Designing a nanobody against GrpE

The target is the nucleotide exchange factor GrpE from Nitrososphaeria: MTYEDLIHDSITFFENAQKRTMEKIEQTERESTKLQLNKELEAFEHLKGYWNQEKLRLELNKKYSSS

The starting nanobody is: QVQLVESGGGLVQAGGSLRLSCAVSGRASLTFFTGWFRQAPGKEREFVAGILESDGTTYVADSAKGRFTISRDNAKNSVYLQMDSLKPEDTALYYCAAIQWNKYDPTLLEDQVTYWGQGTQVTVSS

Predicted complex (target, then binder):
Amino acid sequence: MTYEDLIHDSITFFENAQKRTMEKIEQTERESTKLQLNKELEAFEHLKGYWNQEKLRLELNKKYSSS
Amino acid sequence: QVQLVESGGGLVQAGGSLRLSCAVSGRASLTFFTGWFRQAPGKEREFVAGILESDGTTYVADSAKGRFTISRDNAKNSVYLQMDSLKPEDTALYYCAAIQWNKYDPTLLEDQVTYWGQGTQVTVSS
Repeated sequence: MTYEDLIHDSITFFENAQKRTMEKIEQTERESTKLQLNKELEAFEHLKGYWNQEKLRLELNKKYSSS
Repeated sequence: QVQLVESGGGLVQAGGSLRLSCAVSGRASLTFFTGWFRQAPGKEREFVAGILESDGTTYVADSAKGRFTISRDNAKNSVYLQMDSLKPEDTALYYCAAIQWNKYDPTLLEDQVTYWGQGTQVTVSS
């Protein structure tokens, strides 16, 4: 497993977690539960953002000179 | 929303210098990469230089290495491109670009750009 594979798998993991959470929101009637599930979506977006930044860093390192 | 406003372009003789500025306004705290692209007539837009917000690491394209320096002034929310030893082939429209926390996952750096500026013209005469 390469670091690129880890980045890809991590992004995919959080995308799938967001998809499942959105499905739970659609099936939930209780507003307090919907609020908590939306907070989870936000957390997944931030975690995915970390790995998107790592992906960008690797692409930049491959193609351009860094300082 | 983020707005990017470029300035500092103009006409300069070969061997001369210019400093481009990009003022970043709006939700700038969500930006994690800010930089410059350029497009010469009849050519595809290409990356010039950029800064990672997280640690300040800079990246420069091979065509500009040793001649262009990118920097950031956090107090002014501005990014600068110092262009020295300019050549006629640097003639292009220069765009400021920002990448934010984005679910889009392309393979090209240009495709990852969330916001573009309007561009500022740089013309280098021989």

The site is a helix and the tail that follows it. The binder's Phe32, Phe33 and Ile99 gather around target Leu56, its CDR2 loop meets target Gln53 and Arg57, and its residues 58 and 60 pair backbone to backbone with the tail. Numbering is sequential along each chain and follows no antibody scheme. All structures and outcomes here are predictions, with no affinity measurement behind them. Each mutant is built on and compared with the reference, the best design so far.

Q: What does F32W+Y59I+Q112F do?

A: The modelled interaction gets weaker, and the starting design remains the reference. Binder Tyr59 in CDR2 lies against target Leu60, Asn61, Tyr64 and Ser66 and hydrogen-bonds to Asn61. Isoleucine lacks both ring and hydroxyl, a plausible cost, but the mutant cannot be placed reliably, and the larger side chains at 32 and 112 may also matter.

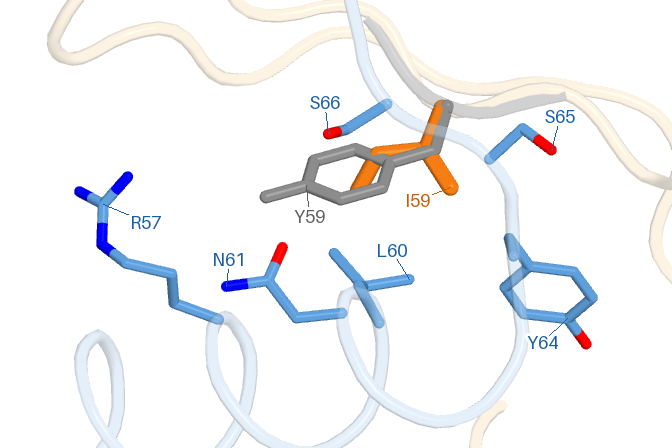
Y59I is laid onto the earlier pose near target Leu60, Asn61 and Tyr64, with the old side chain gray, the new one orange and target residues blue. These views use one predicted model apiece and draw its polar contacts as dashes; the text follows the consensus of the predictions, so the two can differ.

Q: How does F32I+E53K fare?

A: It strengthens the modelled interaction and becomes the reference. Ile32 in CDR1 keeps the phenylalanine's contacts with target Gln53 and Leu56. Binder position 53, previously unengaged, gains a backbone hydrogen bond to target Gln53, as does binder Ser54, while binder Thr57 bonds to target Arg57. The pair may seat CDR2 better, though neither mutation is tested alone.

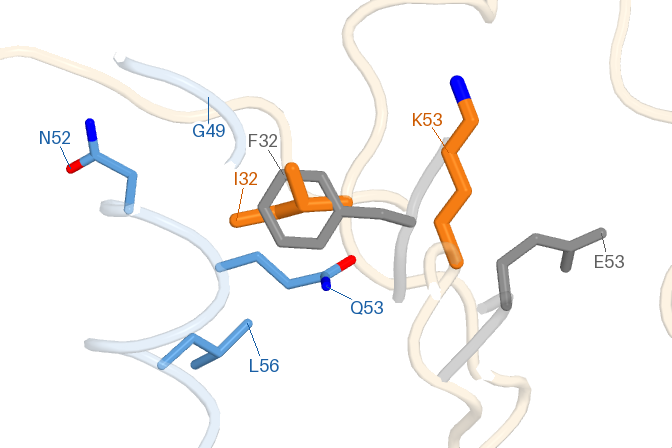
F32I+E53K is shown with target Gly49, Asn52, Gln53 and Leu56.

Q: What follows from L52T+S54D?

A: The modelled interaction becomes much weaker, with no dependable pose. In the reference's CDR2, Leu52 rests against target Gln53, Arg57 and Leu60, and Ser54 hydrogen-bonds to the first two. Threonine offers less nonpolar surface and aspartate cannot donate a hydrogen bond as serine does, so either could be responsible.

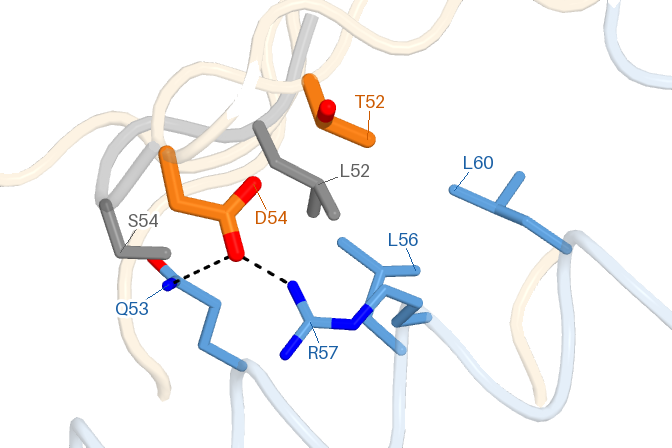
L52T+S54D is shown with target Gln53, Leu56, Arg57 and Leu60.

Q: And L30Y+D55R+L109Q?

A: This is far weaker in the model, and its placement is uncertain. Binder Asp55 in CDR2 forms a salt bridge with target Arg57, which an arginine would be expected to repel. Glutamine at 109 in CDR3 also puts a polar group where leucine meets target Leu60 and Tyr64. Binder Leu30 has little contact to lose.

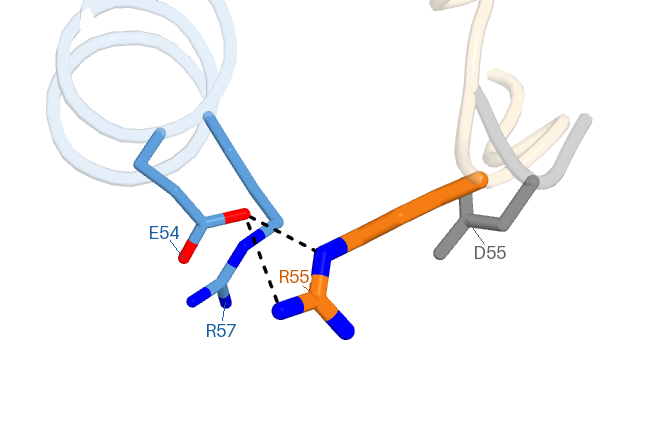
D55R appears beside target Glu54 and Arg57.

Q: What happens with T57D+Q112Y?

A: The modelled interaction weakens. Binder Asp57 turns threonine's hydrogen bond with target Arg57 into a salt bridge. In CDR3, Tyr112 leans on target Leu56 and Glu59 but gives up glutamine's hydrogen bond to Glu59, and binder Tyr59 loses its packing against target Asn61. The new contacts apparently do not repay those losses.

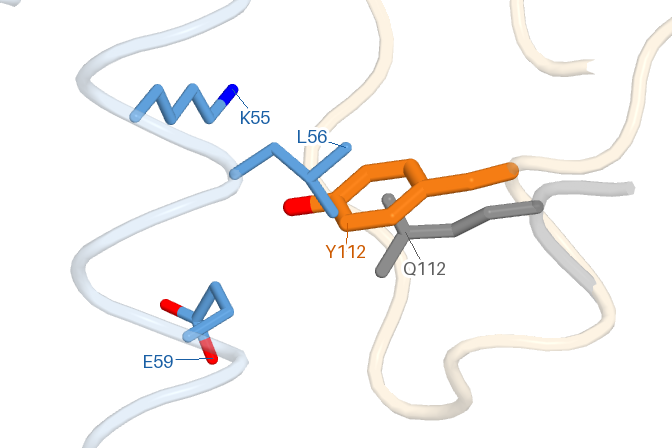
Q112Y is shown with target Lys55, Leu56 and Glu59.

Q: Where does D55Y+I99M+Q112D lead?

A: To a much weaker modelled interaction and no trustworthy pose. Tyrosine cannot keep the salt bridge to target Arg57, and methionine reshapes a CDR3 contact with target Leu56. Aspartate at 112 would bring a like charge toward target Glu59, glutamine's former partner. Any of these could hurt.

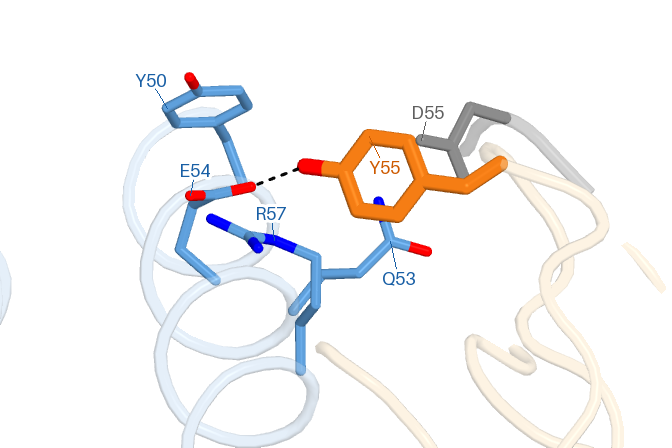
D55Y appears among target Tyr50, Gln53, Glu54 and Arg57.

Q: What about L52E+Y59S+L109F?

A: Predicted binding is far weaker, and the pose is unresolved. All three original binder side chains touch target Leu60. Adding a charge at 52, removing the ring at 59 and adding bulk at 109 probably spoils the fit around that leucine.

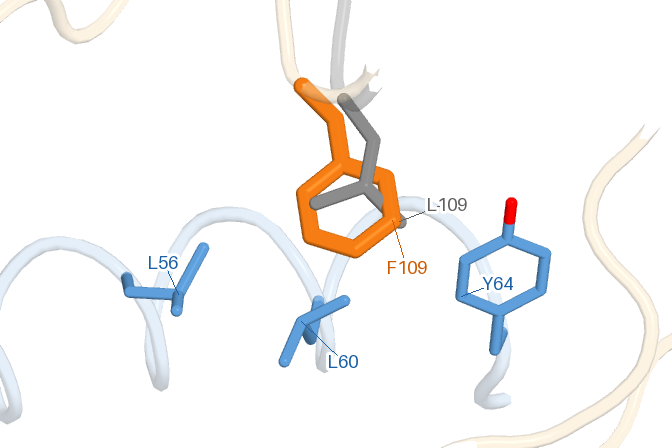
L109F is laid onto the earlier pose beside target Leu56, Leu60 and Tyr64.

Q: How does L30G+F33R+D55T compare?

A: The modelled interaction weakens greatly, leaving no reliable structure. Phe33 in CDR1 covers target Leu56 and Leu60, a greasy surface that should suit a charged arginine poorly. The mutant also drops the negative charge facing target Arg57, so the damage cannot be assigned to one position.

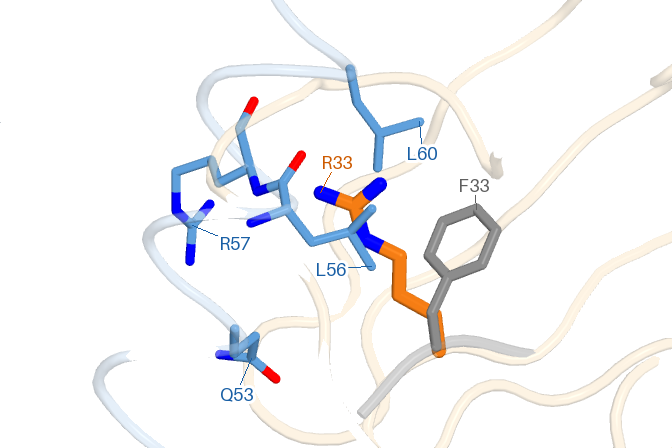
F33R is laid onto the earlier pose near target Leu56 and Leu60.

Q: What is the effect of D55E+I99M+D105Q?

A: A far weaker modelled interaction, again without a settled pose. Glutamate keeps the charge at binder position 55, but its extra length may misalign the bridge to target Arg57. In CDR3, methionine alters the contact with target Leu56, and glutamine removes Asp105's salt bridge to target Lys55, along with its unfavorable proximity to target Glu59. Even conservative mutations can be costly together.

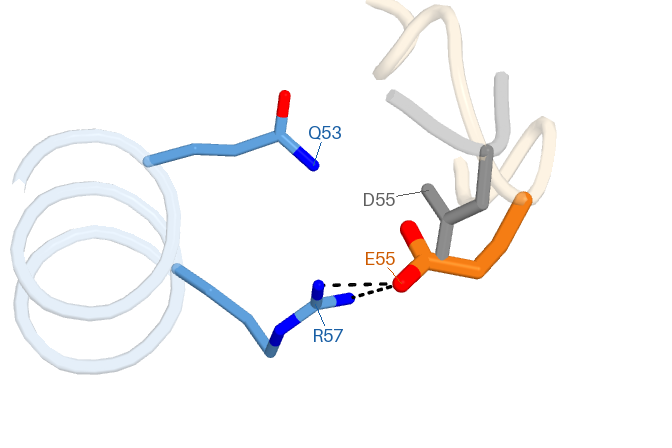
D55E is shown with target Gln53 and Arg57.

Q: What comes of L52I+S54F+Y59D?

A: Binding is predicted to be much weaker, and the mutant cannot be placed with confidence. Phenylalanine removes the CDR2 hydroxyl that bonds to target Gln53 and Arg57, while isoleucine shifts the branching nearby. Aspartate at 59 substitutes a small charged group for the ring against target Leu60 and Tyr64, probably a poor exchange.

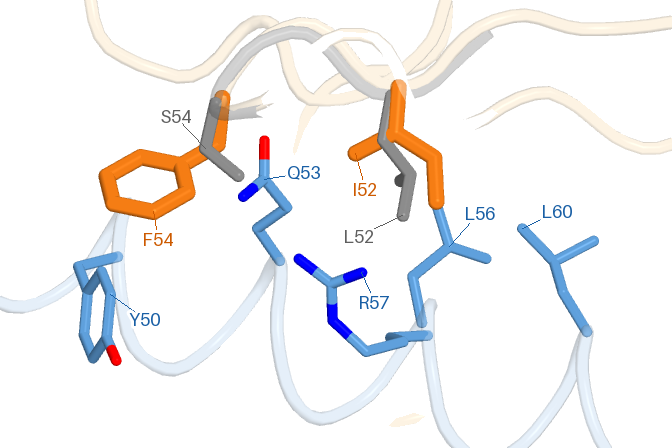
L52I+S54F is laid onto the earlier pose near target Gln53, Arg57 and Leu60.

Q: And S54N+Y104N+P106V?

A: The modelled interaction gets stronger, making this the reference. Binder Asn54 keeps the backbone bond to target Gln53 and lies against it, though serine's side-chain bonds go. In CDR3, Asn104 only grazes target Lys55 and Val106 has no lasting contact. Their neighbors change, however: Asn102 gains contacts with target Asn52 and Lys55, while Trp101 leaves the surface. The benefit may come indirectly, through a rearranged loop.

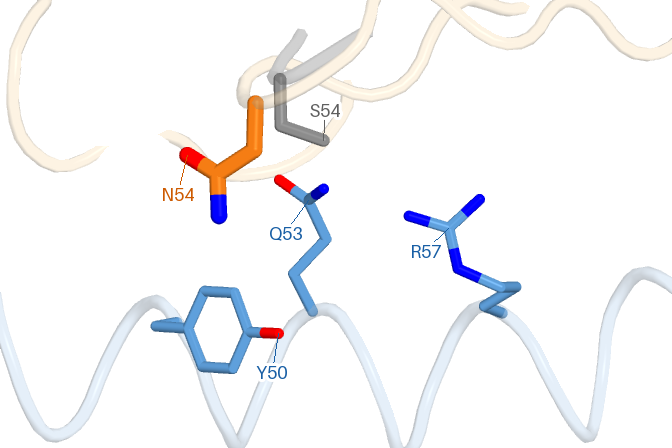
S54N is shown with target Tyr50, Gln53 and Arg57.

Q: What does W101E+K103N change?

A: It makes the modelled interaction stronger, and both mutations are carried forward. Neither original CDR3 residue holds the target steadily in the reference. Now Glu101 forms a salt bridge with target Lys48, and Asn103 brushes target Glu15, Asn52 and Lys55. Adding an acid and removing a base plausibly suits a patch bearing these lysines.

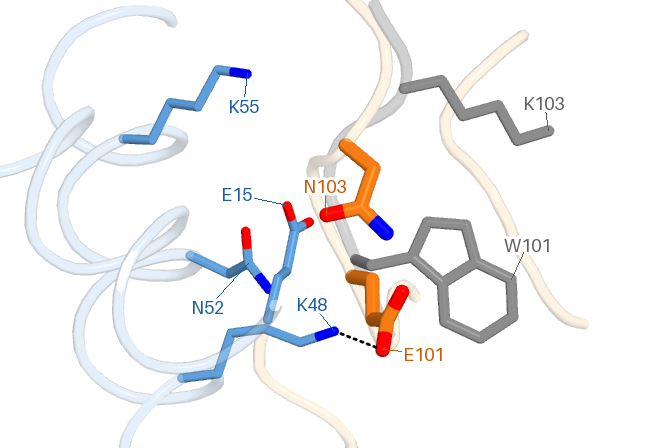
W101E+K103N appears with target Glu15, Lys48, Asn52 and Lys55.

Q: How does D55L+T58D+L109G turn out?

A: Much weaker in the model, with no clear pose. Leucine cannot form the salt bridge to target Arg57, and glycine has no side chain to lay against target Leu60. Binder Thr58 holds target Ser67 through both backbone and side chain, an arrangement aspartate may disturb.

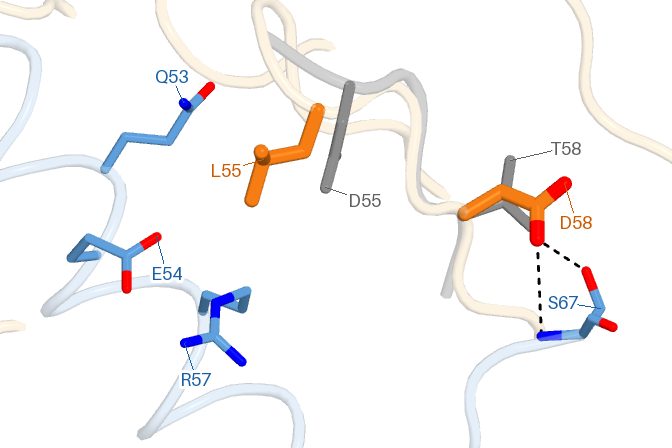
D55L+T58D is shown with target Gln53, Glu54, Arg57 and Ser67.

Q: What happens with Q100W+T107N+V113I?

A: The modelled interaction grows stronger, and this mutant takes over as the reference. None of these CDR3 positions has a steady target contact beforehand, and afterward only Asn107 skims target Glu59. Elsewhere, binder Asn54 gains a hydrogen bond to target Gln53 and binder Leu52 reaches target Leu56, while CDR1 both gains and loses contacts. The mutated residues' own contacts do not explain the result.

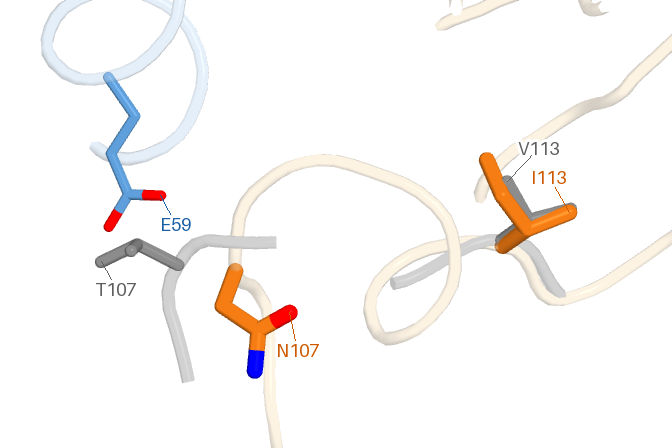
T107N+V113I is shown with target Glu59, the old binder laid onto the new pose.

Q: What about I32L+T57I?

A: The modelled interaction gets far weaker. Binder Leu32 preserves the contacts with target Gly49, Asn52 and Gln53, but Ile57 has no hydroxyl to bond to target Arg57. Binder Asp55 also loses its bridge to that arginine and ends up near the like charge of target Glu54. A disrupted polar network seems the likelier cause, though the two mutations are not separated.

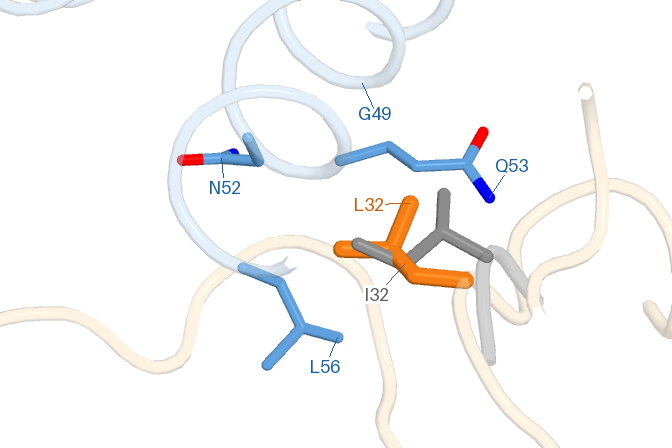
I32L appears with target Gly49, Asn52, Gln53 and Leu56.

Q: Where does L30Y+T57E+L108K lead?

A: To a weaker modelled interaction. Tyr30 in CDR1 gains hydrogen bonds to target Glu42 and His46, and binder Glu57 forms a salt bridge with target Arg57. Yet Lys108 abandons leucine's contacts with target Leu60 and Tyr64, and binder Asn102 loses bonds to target Gln18 and Lys48. These CDR3 losses may outweigh the gains.

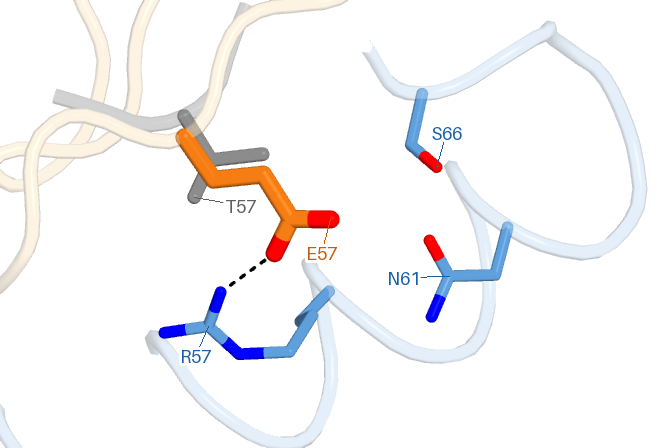
T57E is shown with target Arg57, Asn61 and Ser66.

Q: How does R27Y+F33Y fare?

A: It weakens the modelled interaction sharply. In CDR1, Tyr27 loses arginine's faint contact with target Glu42, while Tyr33 still covers target Leu56 and Leu60. Binder Asn54 and Asn102 lose hydrogen bonds to target Gln53 and Gln18, respectively. A hydroxyl may be unwelcome beside the leucines, but the contacts do not fully explain so large a drop.

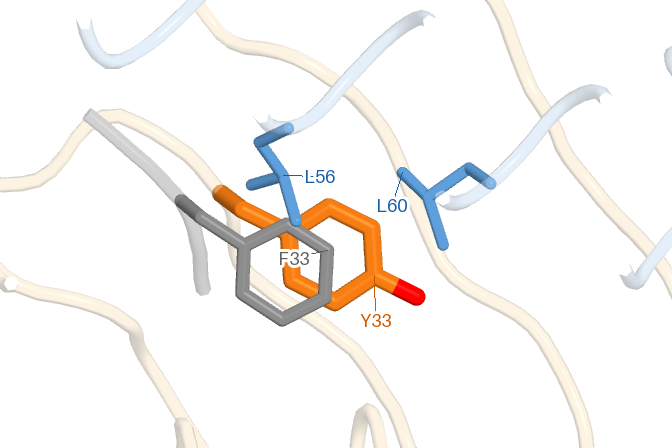
F33Y appears beside target Leu56 and Leu60.

The best design overall carries F32I+E53K+S54N+Q100W+W101E+K103N+Y104N+P106V+T107N+V113I. Its interface is predicted with confidence, and its modelled interaction is far stronger than the starting design's.

Its sequence is: QVQLVESGGGLVQAGGSLRLSCAVSGRASLTIFTGWFRQAPGKEREFVAGILKNDGTTYVADSAKGRFTISRDNAKNSVYLQMDSLKPEDTALYYCAAIWENNNDVNLLEDQITYWGQGTQVTVSS

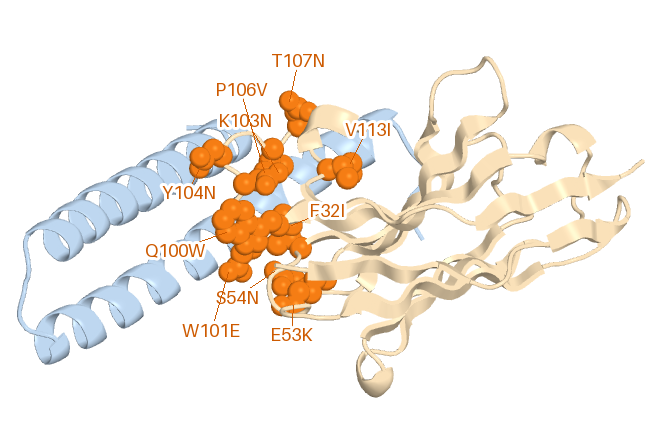
The final complex shows the target in pale blue and the binder in pale orange, with side chains that differ from the start as orange spheres.

So what does this target want? Because every mutant combines mutations, preferences at single positions are inferences. The predictions favor nonpolar cover over target Leu56, Leu60 and Tyr64, supplied by binder Phe33, Phe47, Leu52, Tyr59, Ile99, Val106 and Leu108. Binder Ile32 fits against the helix at target Gly49, Asn52 and Gln53, while binder Thr58 and Val60 pair with the tail's backbone.

Around target Gln53 and Arg57, they favor compact polar side chains in CDR2: asparagine at 54, aspartate at 55 and threonine at 57. Near target Lys48 and Asn52, they favor a polar CDR3. In the final model, binder Glu101 hydrogen-bonds to target His46, and the asparagines at 102 to 104 hold target Lys48 through backbone or side-chain bonds.

The predictions argue against replacing binder Asp55, since every mutant that does so is far weaker in the model, even with glutamate. They also disfavor mutants with an acid or isoleucine at 57, aspartate or phenylalanine at 54, or added polarity at 33, 52, 59 or 108. They favor keeping the nonpolar cover and the network around target Arg57 intact over trading either for a new salt bridge.